The target is a bacterial 8-oxo-dGTP diphosphatase, with this sequence: MPITVTAAVIIDENKRLFLAKRKKNDTLGGFWEFPGGKLEPGEKPDKCLEREIKEELDFEIRAKAPFNFSYFEYGNKKILLLAYLCEYISGEARALECDDFGFFEKNDIASSKMPIAPADVALLNEIIERGLIK

The starting nanobody, numbered sequentially along its chain, is: QVQLQESGGGLVQAGGSLRLSCAASGINVSKLDNAWYRQTPGKQRERIAIITVNGSTNYVDSVKGRFTISRDDAKNTMYLQMNSLIPEDTAVYYCNLFKTVKVDEEEFWGRGTQVTVSS

All structures and binding effects here are computed rather than measured, so they may be mistaken.

Would p.Lys99Trp and p.Glu107Gln, both in the binder's CDR3, hurt how it sticks to the target? No, they are predicted to help a great deal. Trp99 keeps the lysine's contacts with target Tyr74 and Lys77 and also reaches target Ile3, while Gln107 turns a glancing contact with target Thr27 into a hydrogen bond. Removing a positive charge beside target Lys77 plausibly helps, though either substitution could carry the gain. Despite losing salt bridges elsewhere, this variant becomes the incumbent, the design to build on and beat.

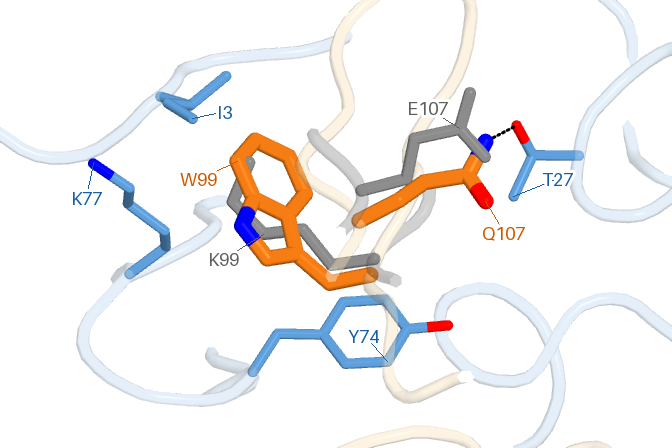
Binder p.Lys99Trp and p.Glu107Gln, old side chains gray and new ones orange, with target Ile3, Thr27, Tyr74 and Lys77 in blue. The close-ups each come from a single predicted structure, whose polar contacts are dashed; the text counts only contacts that most of the models share.

If we introduce p.Asp33Thr in CDR1 and p.Asn54Ile in CDR2, should the binder improve? No, expect a steep decline. In the incumbent, Asp33 hydrogen-bonds to target Tyr74, and Asn54 to the backbone of target Pro118. Isoleucine's side chain cannot make such a bond, but the variant cannot be placed reliably on the target, so the cause stays uncertain.

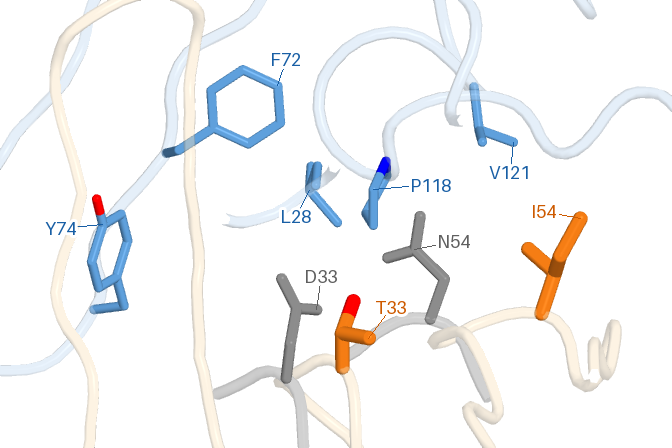
Binder p.Asp33Thr and p.Asn54Ile, with target Leu28, Phe72, Tyr74, Pro118 and Val121.

Do p.Trp99Glu and p.Glu105Leu in CDR3 do anything to binding at all? Yes, they are predicted to weaken it. Glu99 forms a salt bridge with target Lys77 and a hydrogen bond to the backbone of target Asn76, but lets go of target Ile3. Leu105 takes up that isoleucine while surrendering the hydrogen bond to target Thr27. The new contacts apparently cannot repay the loss of the aromatic ring, the Thr27 bond, or both.

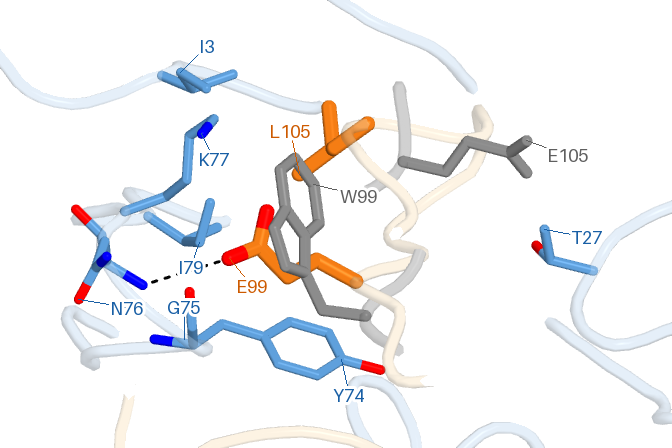
Binder p.Trp99Glu and p.Glu105Leu, with target Ile3, Thr27, Tyr74, Asn76 and Lys77.

I'm curious what you think: do p.Lys31Gly in CDR1 and p.Asp104Ser in CDR3 hold the target more firmly than the incumbent does? No, the predicted hold is about the same, and the incumbent stays. Gly31 keeps the hydrogen bond to target Gly75, which joins backbones and needs no side chain. Ser104 gives up a salt bridge with target Lys38, while binder Lys102 gains one with target Glu33, perhaps in compensation.

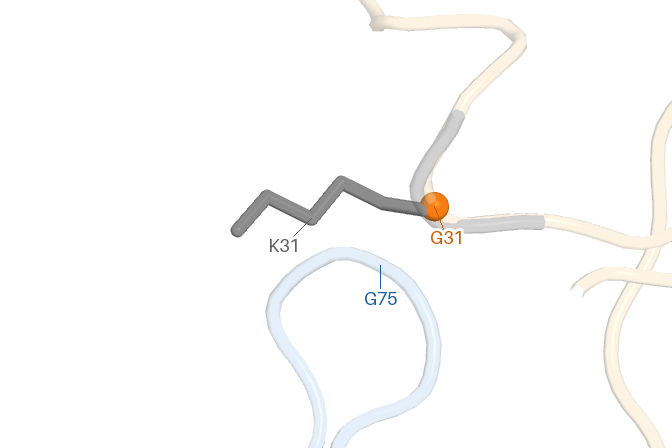
Binder p.Lys31Gly, with target Gly75.

Is this binder improved by p.Asn58Phe in CDR2 and p.Glu105Asp in CDR3? It appears not; predicted binding worsens. Phe58 trades a hydrogen bond to the backbone of target Ser112 for nonpolar contact with target Phe31 and Pro115, and Asp105 still bonds to target Thr27. However, binder Val53 and Asn54 lose their packing against target Phe72 and Pro118, respectively, so the large ring may unsettle CDR2.

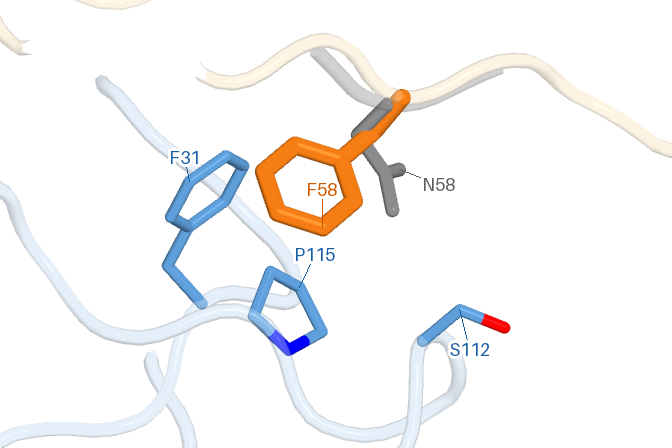
Binder p.Asn58Phe, with target Phe31, Ser112 and Pro115.

Would the CDR3 pair p.Thr100Gln and p.Val101Trp hurt the binder's grip? Yes, it is predicted to hurt badly. Gln100 keeps the hydrogen bond to target Arg22 and adds others to the backbone of target Thr27 and Leu28. Trp101 retains the valine's contacts with target Val5 and Tyr74 but exchanges target Ile79 for Ala119. Binder Trp99 and Asp104 both lose some packing, which suggests that the extra bulk disturbs the loop's fit.

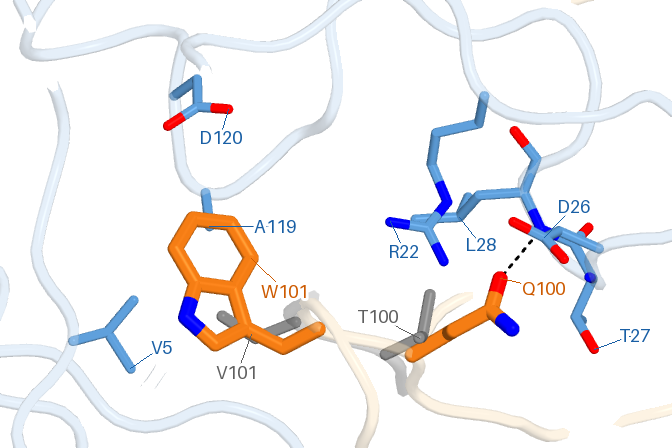
Binder p.Thr100Gln and p.Val101Trp, with target Val5, Arg22, Thr27, Leu28 and Ala119.

If we combine p.Ile50Thr and p.Asn54Leu in CDR2 with p.Phe98Glu and p.Glu105Arg in CDR3, should we expect improvement? No, expect a large decline. Thr50 still meets target Phe31, and Leu54 lies against target Phe72, Pro118 and Val121 without the old hydrogen bond. Arg105 swaps its bond to target Thr27 for a salt bridge with target Asp26, but sits near the like charge of target Arg22. Glu98 loses target Leu28. Putting a charge where a ring covered that leucine is one plausible cost among several.

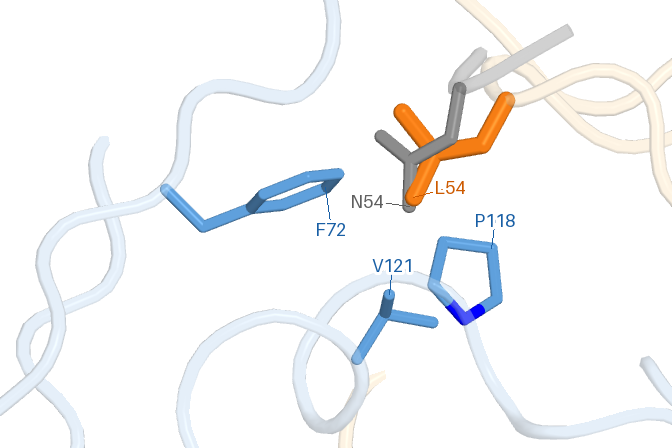
Binder p.Asn54Leu, with target Phe72, Pro118 and Val121.

Do p.Asp33Trp in CDR1 and p.Asp104Glu in CDR3 change binding at all? Yes, modelled binding weakens. Glu104 preserves the salt bridge with target Lys38. Trp33 spreads across target Leu28, Tyr74 and Pro118 but forfeits the hydrogen bond to that tyrosine. Binder Thr52 and Val53 also lose target Phe31 and Phe72, respectively, so the tryptophan may be crowding its neighbors.

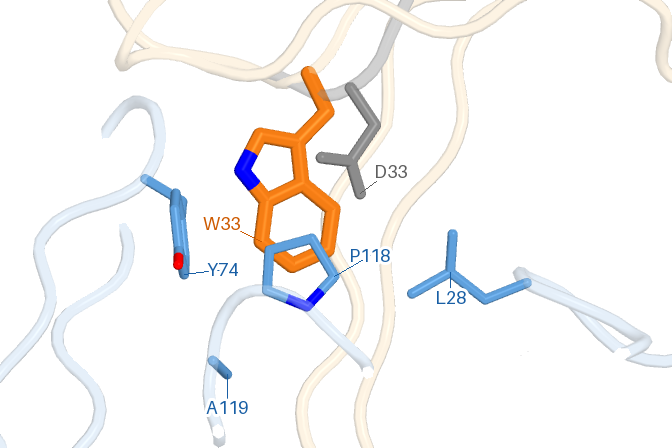
Binder p.Asp33Trp, with target Leu28, Tyr74, Pro118 and Ala119.

What is your view of p.Lys31His in CDR1 with p.Phe98Thr in CDR3: is the target bound more firmly? No, much less firmly, by prediction. His31 stays against target Gly75 but lacks the backbone hydrogen bond. Where Phe98 rests on target Thr27 and Leu28, the smaller Thr98 only grazes Thr27. Both replacements of this phenylalanine lose the leucine contact, which hints that the ring matters, although neither is tested alone.

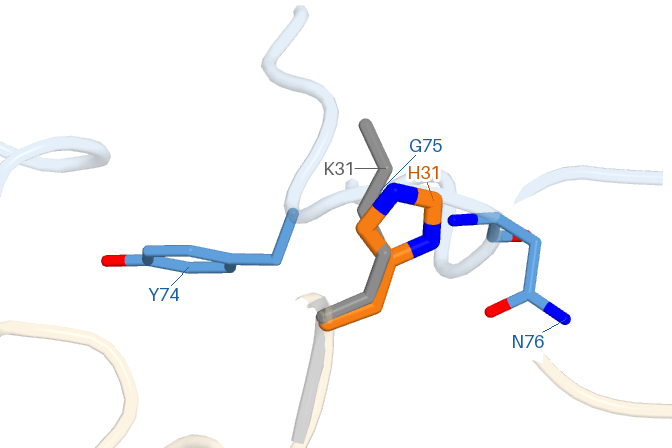
Binder p.Lys31His, the old binder overlaid on the new pose, with target Tyr74, Gly75 and Asn76.

Is the binder improved by p.Thr100Asp and p.Asp104Val in CDR3? It appears so; predicted binding strengthens, and this variant becomes the incumbent. Asp100 turns a hydrogen bond with target Arg22 into a salt bridge, a natural pairing for a carboxylate. Val104 loses its salt bridge with target Lys38 yet still leans on that residue. Binder Lys102 also gains contact with target Val5 and a salt bridge with target Glu33, so the benefit may be spread along the loop.

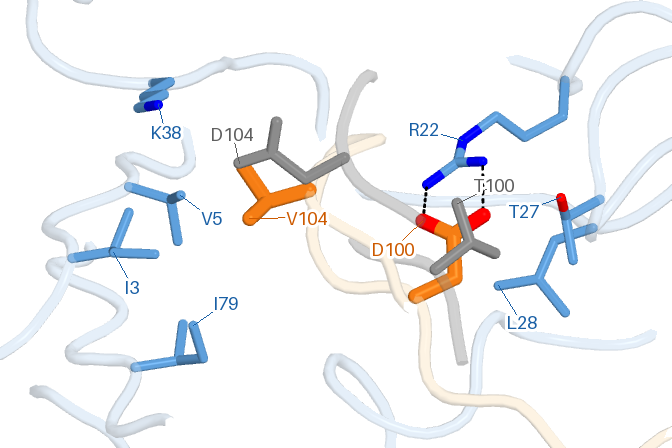
Binder p.Thr100Asp and p.Asp104Val, with target Ile3, Arg22, Thr27, Leu28 and Lys38.

Would p.Asp33Ile in CDR1 and p.Val103Trp in CDR3 hurt binding? Yes, severely, according to the prediction. Asp33 now only brushes target Pro118, whereas Ile33 meets target Leu28. Trp103 leaves the valine's place against target Arg22 for target Val5 and Gly37. The binder shifts, and its Asp100 loses the salt bridge with Arg22, possibly the price of making room for tryptophan.

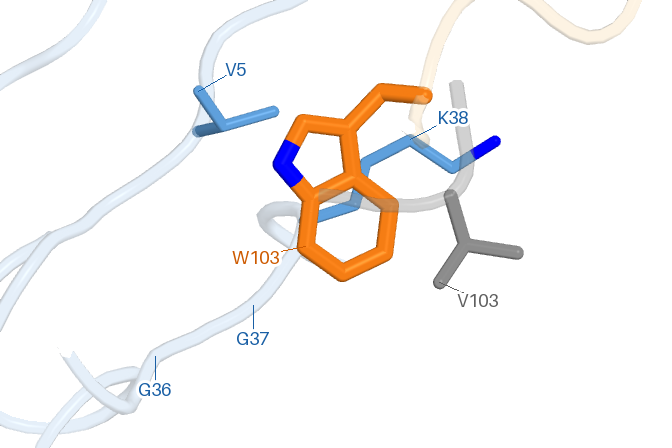
Binder p.Val103Trp, the old binder overlaid on the new pose, with target Val5, Gly36, Gly37 and Lys38.

If we make p.Asn54Asp in CDR2 and p.Asp100Ala in CDR3, should the binder get better? No, expect a decline. Position 54 makes only faint contact before and after. Ala100 fits against target Thr27 and Leu28 but cannot pair with the charge of target Arg22, and binder Lys102 loses its salt bridge with target Glu33. Those missing charge pairs seem the likeliest explanation.

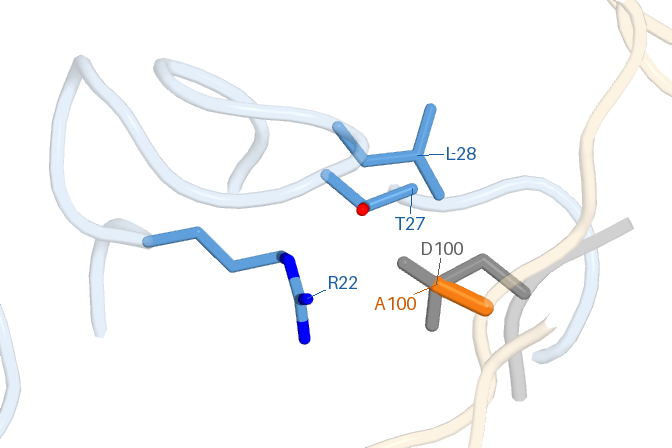
Binder p.Asp100Ala, with target Arg22, Thr27 and Leu28.

Do p.Leu32Lys in CDR1 and p.Lys102Ala in CDR3 have any effect? Yes, they greatly weaken predicted binding. Leu32 has no stable contact, and Lys32 merely skims target Tyr74 and Gly75. Lys102, however, forms salt bridges with target Glu33 and Asp120 and a hydrogen bond to the backbone of target Phe34. Alanine keeps only the contact with target Val5, so the decline probably reflects an acidic site left without its positive partner.

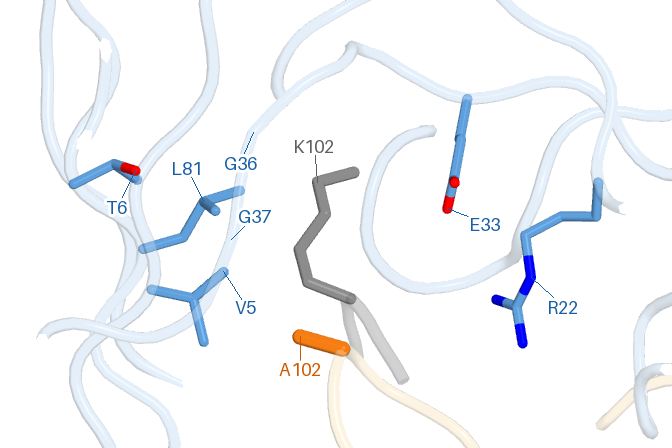
Binder p.Lys102Ala, with target Val5, Glu33, Gly36 and Gly37.

I would welcome your guess on p.Lys31Arg in CDR1 with p.Trp99Ile, p.Val104Asp and p.Gln107Glu in CDR3: is the hold firmer than the incumbent's? No, it is predicted to be far looser. Arg31 gains a salt bridge with target Glu73, and Asp104 leaves target Lys38 to form one with target Lys77. Ile99 still touches target Tyr74 and Lys77, while Glu107 loses the hydrogen bond to target Thr27. Binder Val101 and Lys102 also shed some packing, so a poorer CDR3 fit may outweigh the added charge pairs.

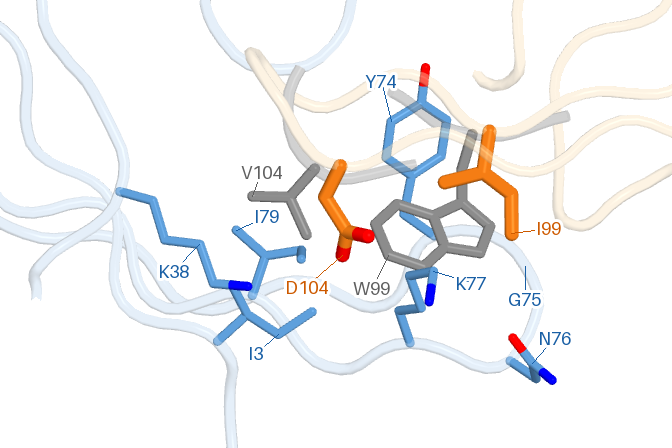
Binder p.Trp99Ile and p.Val104Asp, with target Ile3, Lys38, Tyr74, Gly75 and Lys77.

Is the binder improved by p.Asp33Asn in CDR1, p.Ser56Thr and p.Asn58Val in CDR2, and p.Val103Gly in CDR3? It appears so; computed binding improves, making this variant the incumbent. Asn33 brushes target Pro118 as the aspartate does, Thr56 just reaches target Pro115, and Gly103 largely withdraws from target Arg22. Val58 settles against target Phe31 and Pro115, where asparagine scarcely meets the proline. Phenylalanine reaches the same patch in a losing variant, so compactness may count, but no substitution can take sole credit.

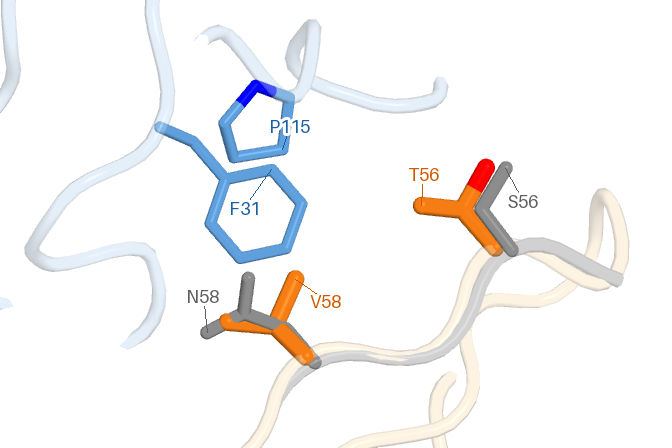
Binder p.Asn58Val and p.Ser56Thr, with target Phe31 and Pro115.

The best design overall carries p.Asp33Asn, p.Ser56Thr, p.Asn58Val, p.Lys99Trp, p.Thr100Asp, p.Val103Gly, p.Asp104Val and p.Glu107Gln. It has a confidently modelled interface and is predicted to bind far better than the start.

Its sequence is: QVQLQESGGGLVQAGGSLRLSCAASGINVSKLNNAWYRQTPGKQRERIAIITVNGTTVYVDSVKGRFTISRDDAKNTMYLQMNSLIPEDTAVYYCNLFWDVKGVEEQFWGRGTQVTVSS

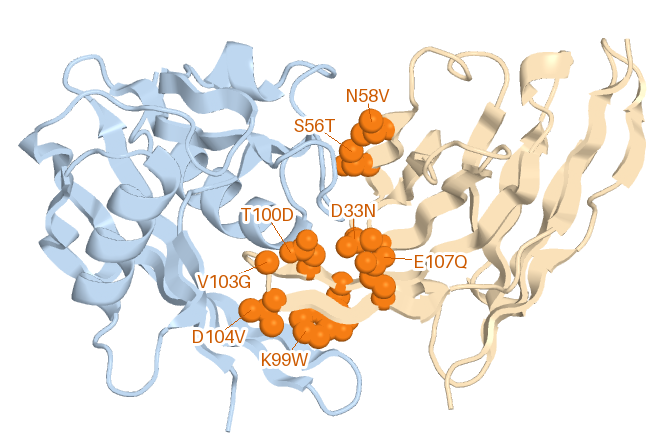
The whole final complex, target pale blue and binder pale orange, with side chains that differ from the start as orange spheres.

What, then, does this target want? The substitutions all come in groups, so the lessons are inferences, but the predictions favor a CDR3 with well-placed charges: binder Lys102 reaching target Glu33 and Asp120, and binder Asp100 facing target Arg22. Around these they favor aromatic rings at binder 98, over target Leu28, and binder 99, against target Tyr74 and Lys77, with a compact valine at 101 beside target Ile79. Binder 104 needs no charge, and Glu105 supplies a hydrogen bond to target Thr27. In CDR2, they favor modest side chains such as Ile50, Thr52 and Val58 on the patch formed by target Phe31, Pro115 and Pro118, with asparagine kept at binder 54.

The predictions argue against tryptophan at binder 33, 101 or 103, against removing the rings at 98 and 99 or the charges at 100 and 102, and against adding salt bridges at the expense of the existing CDR3 fit.